# Fitting nanobody loops to a peptidase surface of mixed chemistry

A binding site that sets hydrocarbon patches beside carboxylates and amides poses an awkward problem. Covering the greasy parts is generally favourable, but any polar group buried along the way loses its water and needs a new partner. The target here, a peptidase A2 domain-containing protein from Bacteroidota, offered just such a surface.

Target sequence (possibly one domain of the protein): MITLPIYKHSYDMSGAHYFVNLSIDDHSVDFLIDTGATNTVISMELAKQLESFSQCINLNENPIITFSDTINEVAIVPIKNFLIGDKLLNNILVVATNFSFIKNQSSLENFKSFDAVLGIDLLSLFNAKIDFKNNMISFYLPSKRFLKKYYNELLENIKKTN

Starting nanobody: QVQLVESGGGSVQAGGSLRLSCAASGTTLRTMNFGWFRQAPGKEREGVAALLGLSGNTYYADSVKGRFTVSLDNAKNTVYLQMNSLKPEDTALYYCAAVVFLLGSPLSPKSYNYWGQGTQVTVSA

In silico complex, binder last:
């Protein structure tokens, strides 16, 4: 079990966002915790700064639900060094795409932009528990052997569709 | 290679029930996201239900909500669509579909890469 603080950012009109700080390829990144997001996603701008980006798998799949007309560039990035607290995980797959939705929301007063979303895929895979009373998130990580098998299968299925 | 094979279609009277099965091979269910689609003659293929293989989250078209239930059995590597209170307008060819990363709408055919051959459901008045 790994327990990390979560950080609340309150808005005048829209409630609040909660963030957890994680490290990917030695970059400290605030991930928006979003149980409504199907995928864990990082901005393409952030992705291109990561060493892991050299191993990305480009998915130029087009936009069925996009924020207006903006999804032209999608990649799967196998993050080499995904750090959660003191636990280092290897080859965790995340989606990289353009965060134009955030630019559209930036017209709202006091909106905090972000470059990463921790979605239901990783929240489920890591067996997350969110404690809003104490502002903490706990992770119950699968074994490294399980994760390696799981992501190797994902990679095989992605490459077959490309 | 990922393959999907539907079964369980047939004829039933209105108000009846059927359970469709989608047997997956070449993958485990937890690495995929699944959709059920249907196509009536002369109409476009439409989304019915979807299930995220890892989280178990489900989605339903408004026309079937409360009547249809999507589920999975990891041991049998099979996704199910339980259809209750069937109506003549549910008559269609039903397809199972899958994708690794669900990037668009769960109920859009364009979100999915792998498709089964379909199984016919006919509901008589």
């Amino acid at each position: 079990m790994i327990t990390l603080p979560i950080y609340k950012h309150s808005y005048d009109m829209s409630g609040a966002h909660y963030f957890v700080n994680l490290s990917i390829d030695d970059h400290s990144v605030d991930f928006l915790i979003d149980t409504g997001a199907t995928n864990t996603v990082i901005s393409m701008e952030l992705a291109k700064q990561l060493e892991s980006f050299s191993q990305c798998i480009n998915l130029n799949e087009n936009p069925i639900i996009t924020f207006s007309d903006t999804i032209n560039e999608v990649a799967i990035v196998p993050i080499k060094n995904f750090l959660i607290g003191d636990k280092l995980l290897n080859n965790i797959l995340v989606v990289a795409t353009n965060f134009s939705f955030i630019k559209n929301q930036s017209s709202l007063e006091n909106f905090k932009s972000f470059d990463a979303v921790l979605g239901i895929d990783l929240l489920s895979l890591f067996n997350a528990k969110i404690d809003f009373k104490n502002n903490m998130i706990s992770f119950y990580l699968p074994s490294k052997r399980f994760l390696k098998k799981y992501y190797n299968e994902l990679l095989e299925n992605i490459k077959k569709t490309n | 290679q990922v393959q999907l094979v539907e079964s369980g279609g047939g004829s039933v009277q209105a108000g009846g029930s059927l359970r469709l099965s989608c047997a997956a091979s070449g993958t485990t269910l937890r690495t995929m996201n699944f959709g059920w689609f249907r196509q009536a003659p002369g109409k476009e293929r439409e989304g019915v239900a979807a299930l995220l293989g890892l989280s178990g989250n489900t989605y339903y078209a408004d026309s079937v909500k409360g009547r249809f239930t999507v589920s999975l059995d990891n041991a049998k590597n099979t996704v199910y669509l339980q259809m209750n209170s069937l109506k003549p307008e549910d008559t269609a060819l039903y397809y199972c579909a899958a994708v690794v990363f669900l990037l668009g709408s769960p109920l859009s055919p364009k979100s999915y890469n792998y498709w089964g051959q379909g199984t016919q459901v006919t509901v008589s008045a």

Every structure, and every verdict on whether an edit helped or hurt binding, was computed rather than measured. Residues are numbered sequentially along each chain, without an antibody numbering scheme.

In the starting model, the nanobody's CDR1 loop lay against a target helix carrying Y150, E153, L154 and N157. CDR2 met target T38 and a helical stretch from I120 to L125, while CDR3 reached hydrophobic target residues including I76, V95 and I158. Each mutant was made from the running best, initially this design, and compared with it.

## 1. T28V, N57T and V100T

Together, T28V, N57T and V100T gave a better predicted binder. In CDR3, V100 had rested against target L154, N157 and I158. Threonine, similar in shape but bearing a hydroxyl, kept the first two and added a hydrogen bond to target E61. In CDR1, V28 gave up threonine's hydrogen bonds to target E153, while CDR2 position 57 only grazed target I120 before and after.

Elsewhere, binder R30 gained a salt bridge to target E153 and packing against Y150, though it came near the like-charged K149. Binder T27 and T31 lost their hydrogen bonds to E153, and binder F101 left target L93. This mutant alone could not apportion credit, and all three edits entered the running best.

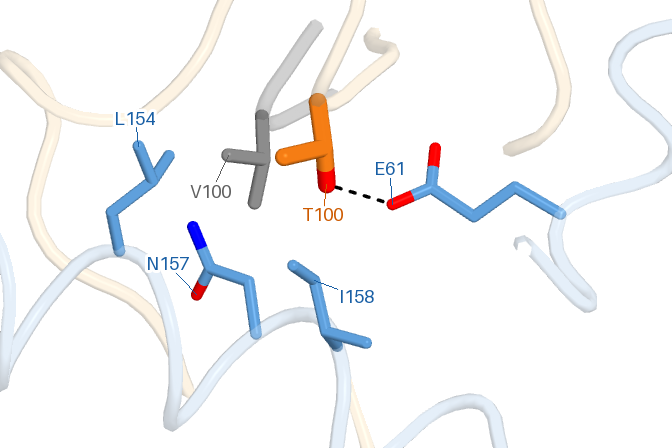
V100T, with the old side chain in gray, the new one in orange, and target E61, L154, N157 and I158 in blue. Throughout, dashed lines are the polar contacts of just the one model drawn; the description keeps to bonds found in a majority of the models.

## 2. L103S, S105D and Y114R

The CDR3 edits L103S, S105D and Y114R made a far poorer predicted binder. L103 had covered target P63, V74 and V95, Y114 had leaned on target T161, and S105 had no consistent partner. The mutant could not be placed reliably, so its contacts were unknown. A small, polar serine would plausibly cover the hydrophobic patch badly, although either new charge could have contributed. The edits were dropped.

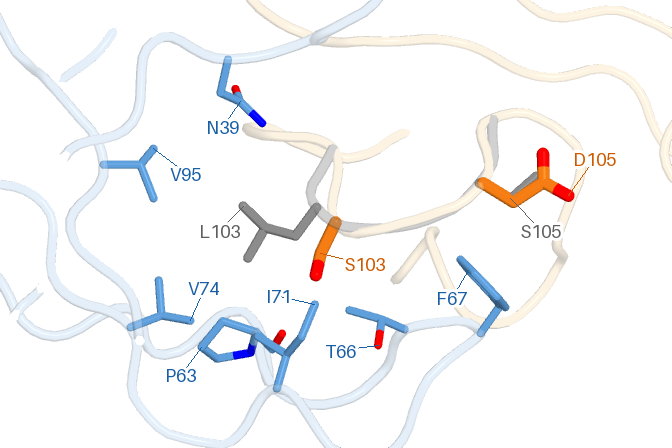
L103S and S105D overlaid on the earlier pose, with target residues including P63, V74 and V95.

## 3. T100S and L102Y

With T100S and L102Y, the nanobody was a much poorer predicted binder, and neither edit was kept. T100 had hydrogen-bonded to target E61, while L102 had touched target T38 and made a backbone hydrogen bond to N39. No trustworthy complex emerged. Serine retains a hydroxyl, so the loss of threonine's methyl group or the bulk of tyrosine may have been responsible.

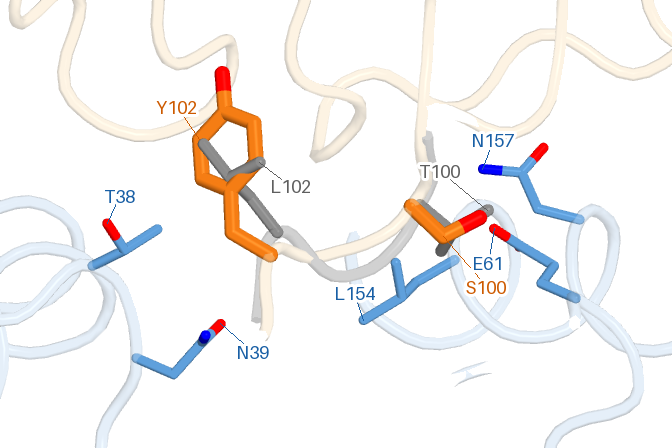
T100S and L102Y on the earlier pose, with target T38, N39, E61, L154 and N157.

## 4. G26S, L52P and L54T

A far poorer predicted binder came from G26S, L52P and L54T. In CDR1, G26 had made a backbone hydrogen bond to target K160. In CDR2, L52 had met target T38, and L54 had nestled against target D121, L125 and Y150. The mutant's placement was uncertain. Removing glycine and introducing proline both restrict the backbone, and threonine offers less hydrocarbon than leucine, so any of these rejected edits could have mattered.

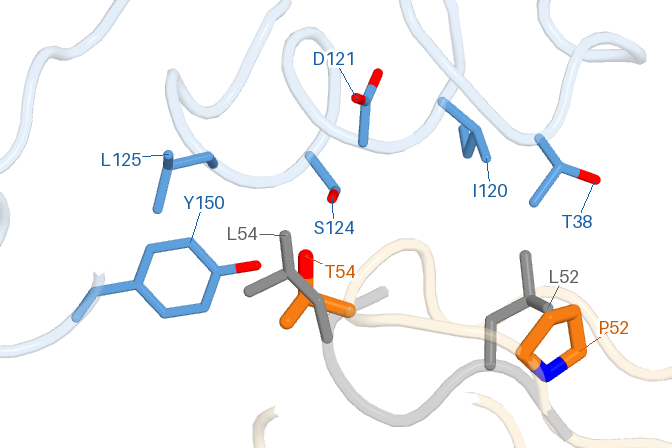
L52P and L54T superimposed on the earlier pose, with target residues including T38, D121, L125 and Y150.

## 5. T100V

The lone reversion T100V produced a much poorer predicted binder. Valine still touched target N157 but lost the hydrogen bond to E61 and the packing on L154. Binder T31 also lost a backbone hydrogen bond to target N157, while binder F101 gained contact with target V95. Since the edit simply exchanged a hydroxyl for a methyl, the bond to E61 was the likeliest source of threonine's advantage. T100 stayed.

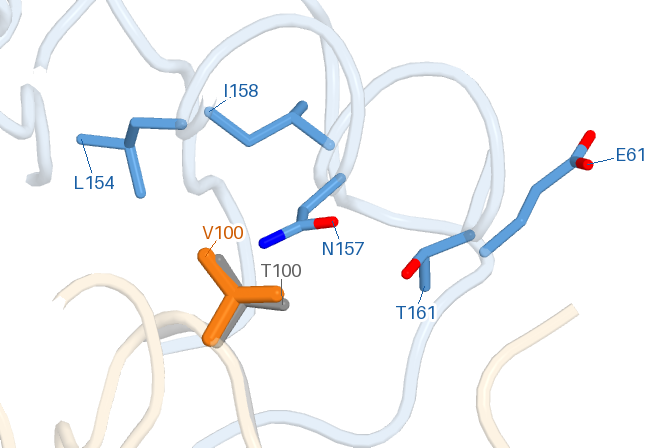
T100V with target E61, L154, N157, I158 and T161.

## 6. R30Q and F101D

Pairing R30Q with F101D left a far poorer predicted binder, with no dependable pose. Glutamine could not reproduce R30's salt bridge to target E153. F101 had sat among target L59, I76, L154 and I158, a greasy setting where burying aspartate would probably be costly. Either edit might have accounted for the result, and both were discarded.

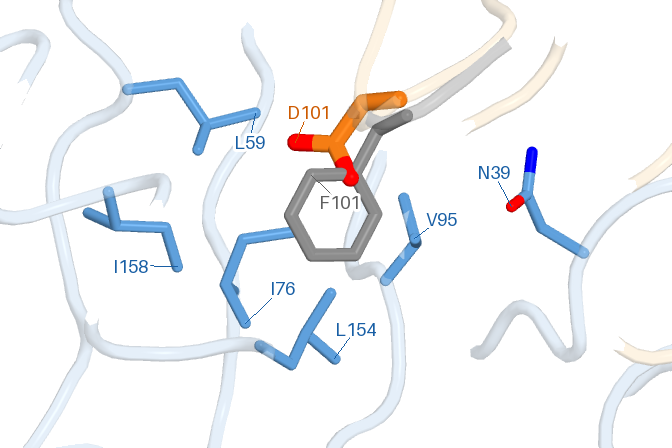
F101D laid onto the earlier pose, with target N39, L59, I76, V95, L154 and I158.

## 7. T31L, T100V and L103I

The mutant carrying T31L, T100V and L103I was a much poorer predicted binder and was set aside. Its geometry was unresolved, but it lacked the hydroxyls of T31 and T100, which had hydrogen-bonded to target N157 and E61 respectively. Isoleucine also changed the shape offered to target P63, V74 and V95. T100V had already been damaging alone, so the other edits could not be judged here.

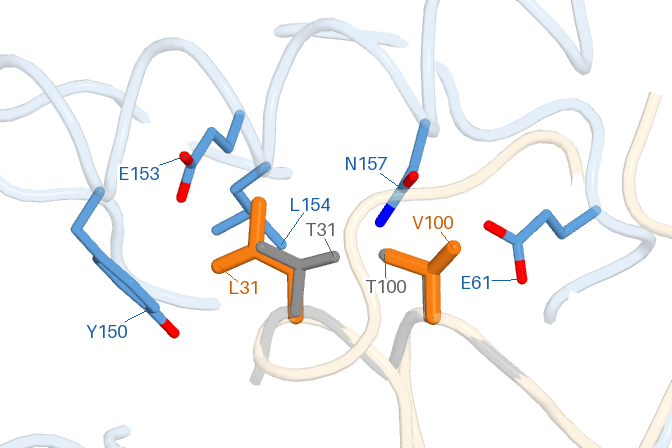
T31L and T100V on the earlier pose, with target E61, Y150, E153, L154 and N157.

## 8. T27V, S55Y and S111N

Introducing T27V, S55Y and S111N yielded a far poorer predicted binder. In CDR1, T27 had hydrogen-bonded to target N157. In CDR2, S55 had only brushed target I120 and S124, and S111 in CDR3 had no stable contact. Losing the threonine hydroxyl or crowding the interface with tyrosine might have hurt, but there was no credible pose to tell. The running best stood.

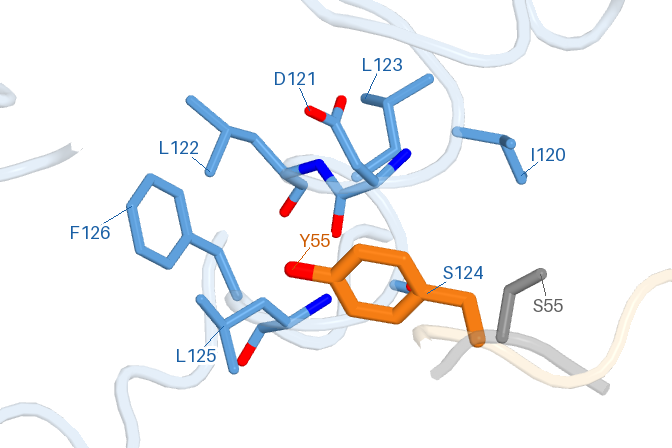
S55Y overlaid on the earlier pose, with target residues I120 through F126.

## 9. F101Y, L102V and S105G

F101Y, L102V and S105G resulted in a much poorer predicted binder that could not be positioned with confidence. Tyrosine added a hydroxyl to a ring that had faced hydrophobic target residues, and valine shortened the side chain that had met target T38. S105 had no regular partner, though glycine may have loosened CDR3. The causes could not be separated, and no edit was retained.

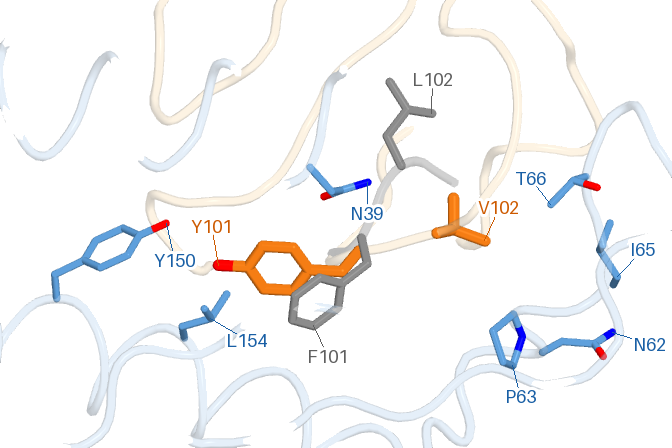
F101Y and L102V on the earlier pose, with target residues including N39, P63, Y150 and L154.

## 10. R30S and L54I

After R30S and L54I, the design was a far poorer predicted binder, and both were abandoned. Serine lacked the charge and reach with which R30 had engaged target E153 and Y150. Isoleucine altered the branching that had faced target D121, L125 and Y150. The new contacts were uncertain, but losing the salt bridge was a plausible contributor.

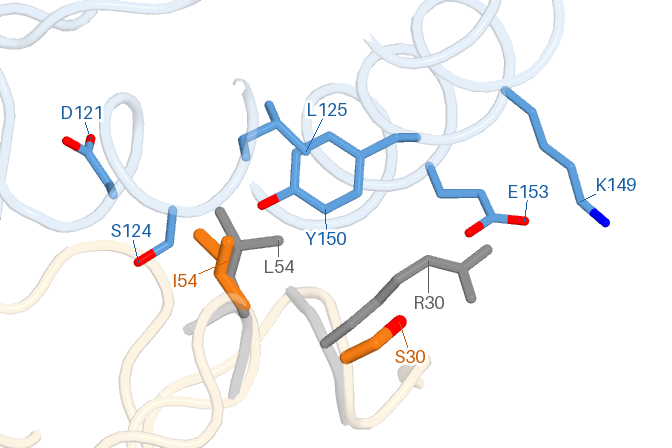
R30S and L54I with target D121, S124, L125, K149, Y150 and E153.

## 11. T31L

On its own, T31L made a much poorer predicted binder. Leucine still lay against target Y150, E153 and L154, but both the side-chain and backbone hydrogen bonds to N157 disappeared. The nanobody shifted, losing G26's bond to target K160, while F101 reached target V95 and L102 formed a backbone hydrogen bond to target T38. The helix seemed to suit a small hydrogen-bonding residue here, and T31 was kept.

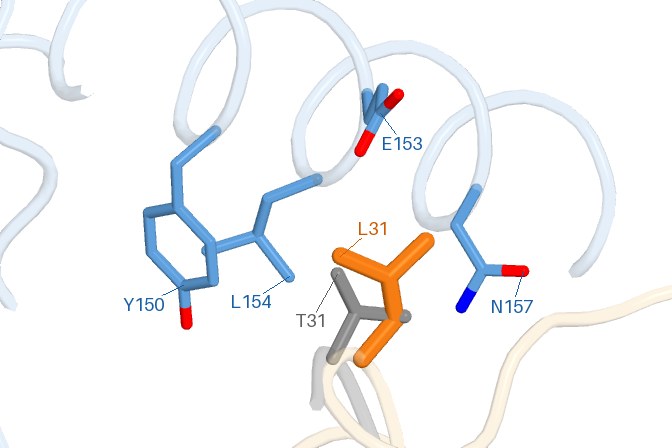
T31L with target Y150, E153, L154 and N157.

## 12. L103V

The single edit L103V gave a far poorer predicted binder, with no reliable placement on the target. Valine is still hydrophobic, but it is a carbon shorter and branches closer to the backbone. Greasiness alone was apparently insufficient, and covering target P63, V74 and V95 probably depended on leucine's reach. L103 remained.

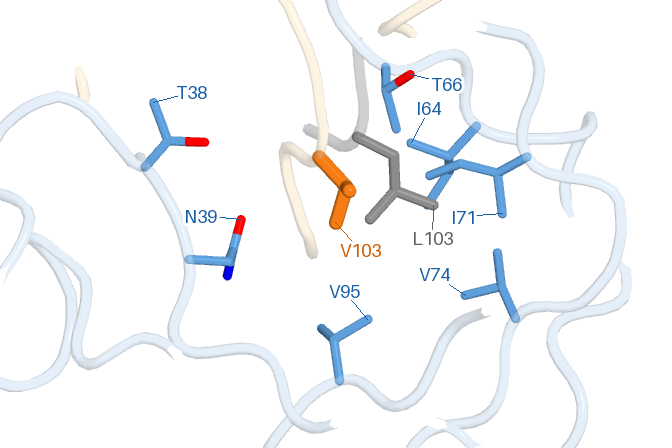
L103V with target residues including I64, I71, V74 and V95.

## 13. R30I and L103F

Combining R30I and L103F led to a much poorer predicted binder. Isoleucine removed the charge that had paired with target E153, and phenylalanine's rigid ring may have fitted badly where leucine had met target P63, V74 and V95. With two edits and no convincing complex, neither explanation could be singled out. The running best was unchanged.

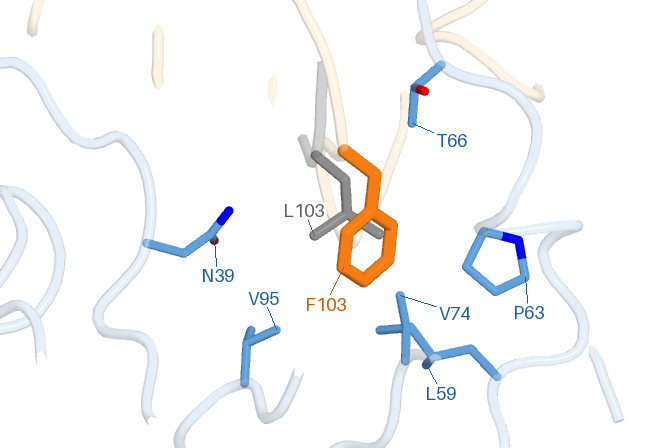
L103F superimposed on the earlier pose, with target residues including L59, P63, V74 and V95.

## 14. L54I

L54I alone made a poorer predicted binder and was not adopted. Isoleucine touched target D121, L125 and Y150 just as leucine had, and binder F101 gained target V95, so the contacts did not explain the decline. The setback was milder than in mutant 10, suggesting that R30S had added to the damage there.

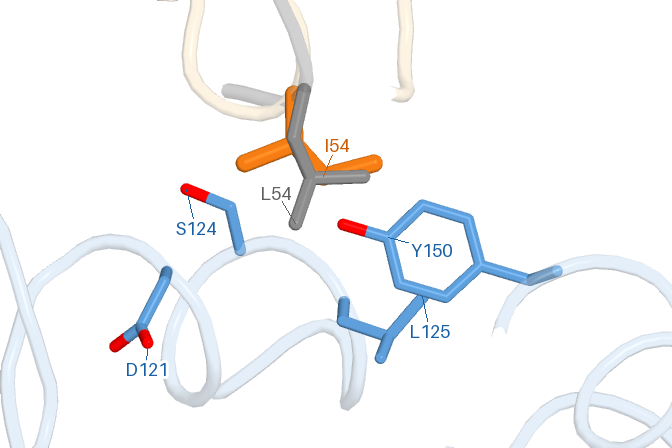
L54I with target D121, S124, L125 and Y150.

## 15. S108D and N113H

A better predicted binder came from the CDR3 edits S108D and N113H. Position 108 had no persistent target contact before or after, and histidine rested on target E61 as asparagine had. Binder F101 picked up target V95, but that had also happened in poorer mutants. Histidine's ring might have covered E61 more fully, though the contacts offered no clear explanation. Both edits joined the running best.

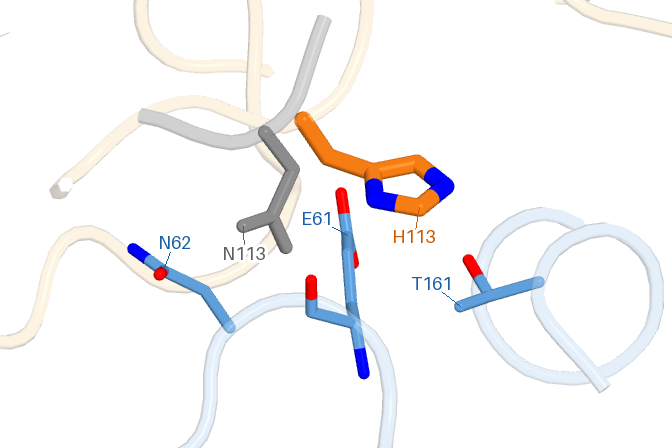
N113H with target E61, N62 and T161.

## 16. L52H

With L52H, the nanobody became a better predicted binder. Leucine at this CDR2 position had packed only against target T38, whereas histidine also reached I120 and D121. A flat, polar ring plausibly suited this mixture of hydroxyl, hydrocarbon and carboxylate. Nearby, binder L54 let go of target D121, binder T100 and F101 lost target L154, and F101 gained target N39. The edit was carried forward.

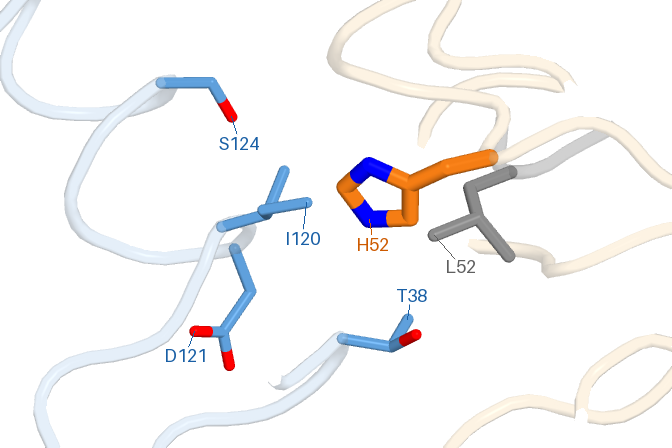
L52H with target T38, I120, D121 and S124.

## 17. S55K and F101H

S55K and F101H produced a far poorer predicted binder, whose pose could not be established. F101 had been surrounded by target N39, L59, I76, V95 and I158, a mostly hydrophobic group that probably suited the smaller, more polar histidine less well. Lysine also put a long, charged chain where S55 had merely skimmed target I120 and S124. Either could have hurt, and neither was kept.

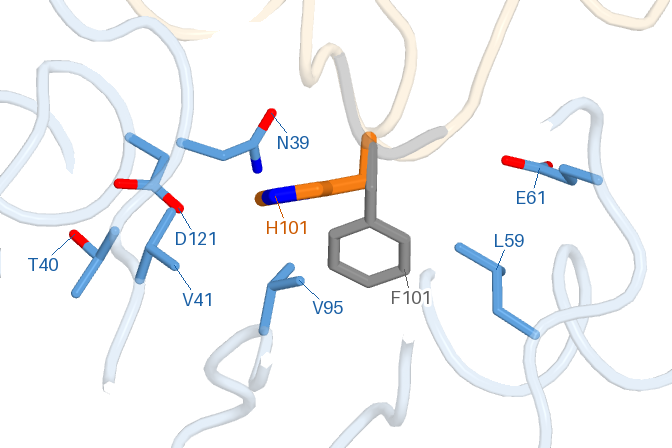
F101H laid onto the earlier pose, with target residues including N39, V41, L59 and V95.

## What this target wants from a binder

The overall best was mutant 16, a far better predicted binder than the start, with a confidently modelled interface. It carried T28V, L52H, N57T, V100T, S108D and N113H.

Final sequence: QVQLVESGGGSVQAGGSLRLSCAASGTVLRTMNFGWFRQAPGKEREGVAALHGLSGTTYYADSVKGRFTVSLDNAKNTVYLQMNSLKPEDTALYYCAAVTFLLGSPLDPKSYHYWGQGTQVTVSA

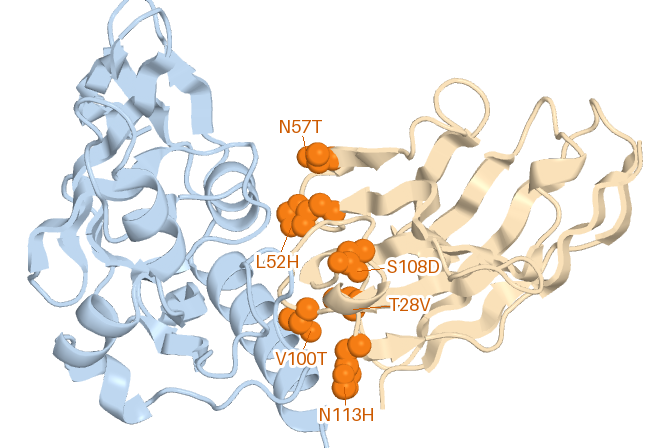
The final complex, with the target in pale blue, the binder in pale orange, and side chains that differ from the start as orange spheres.

The predictions favored small hydrogen-bonding side chains at binder positions 31 and 100, where threonines paired with target N157 and E61. In CDR2, they favored histidine at 52, spanning target T38, I120 and D121, and leucine over isoleucine at 54, against target L125 and Y150. At 103, which finally lay on target I64 and V95, leucine was strongly preferred to valine. Single edits supported each of these preferences.

Combined edits gave less direct support for binder R30 opposite target E153, a nonpolar aromatic ring at 101 among target L59, I76, V95 and I158, and binder L102 beside target T38. D108 and H113 in the binder were favored as a pair, with their separate roles unknown.

The changes to avoid, on these predictions, were replacing the threonines at 31 and 100 with pure hydrocarbon, shortening or rebranching the leucines at 103 and 54 respectively, and probably removing the charge at 30 or adding polarity at 101.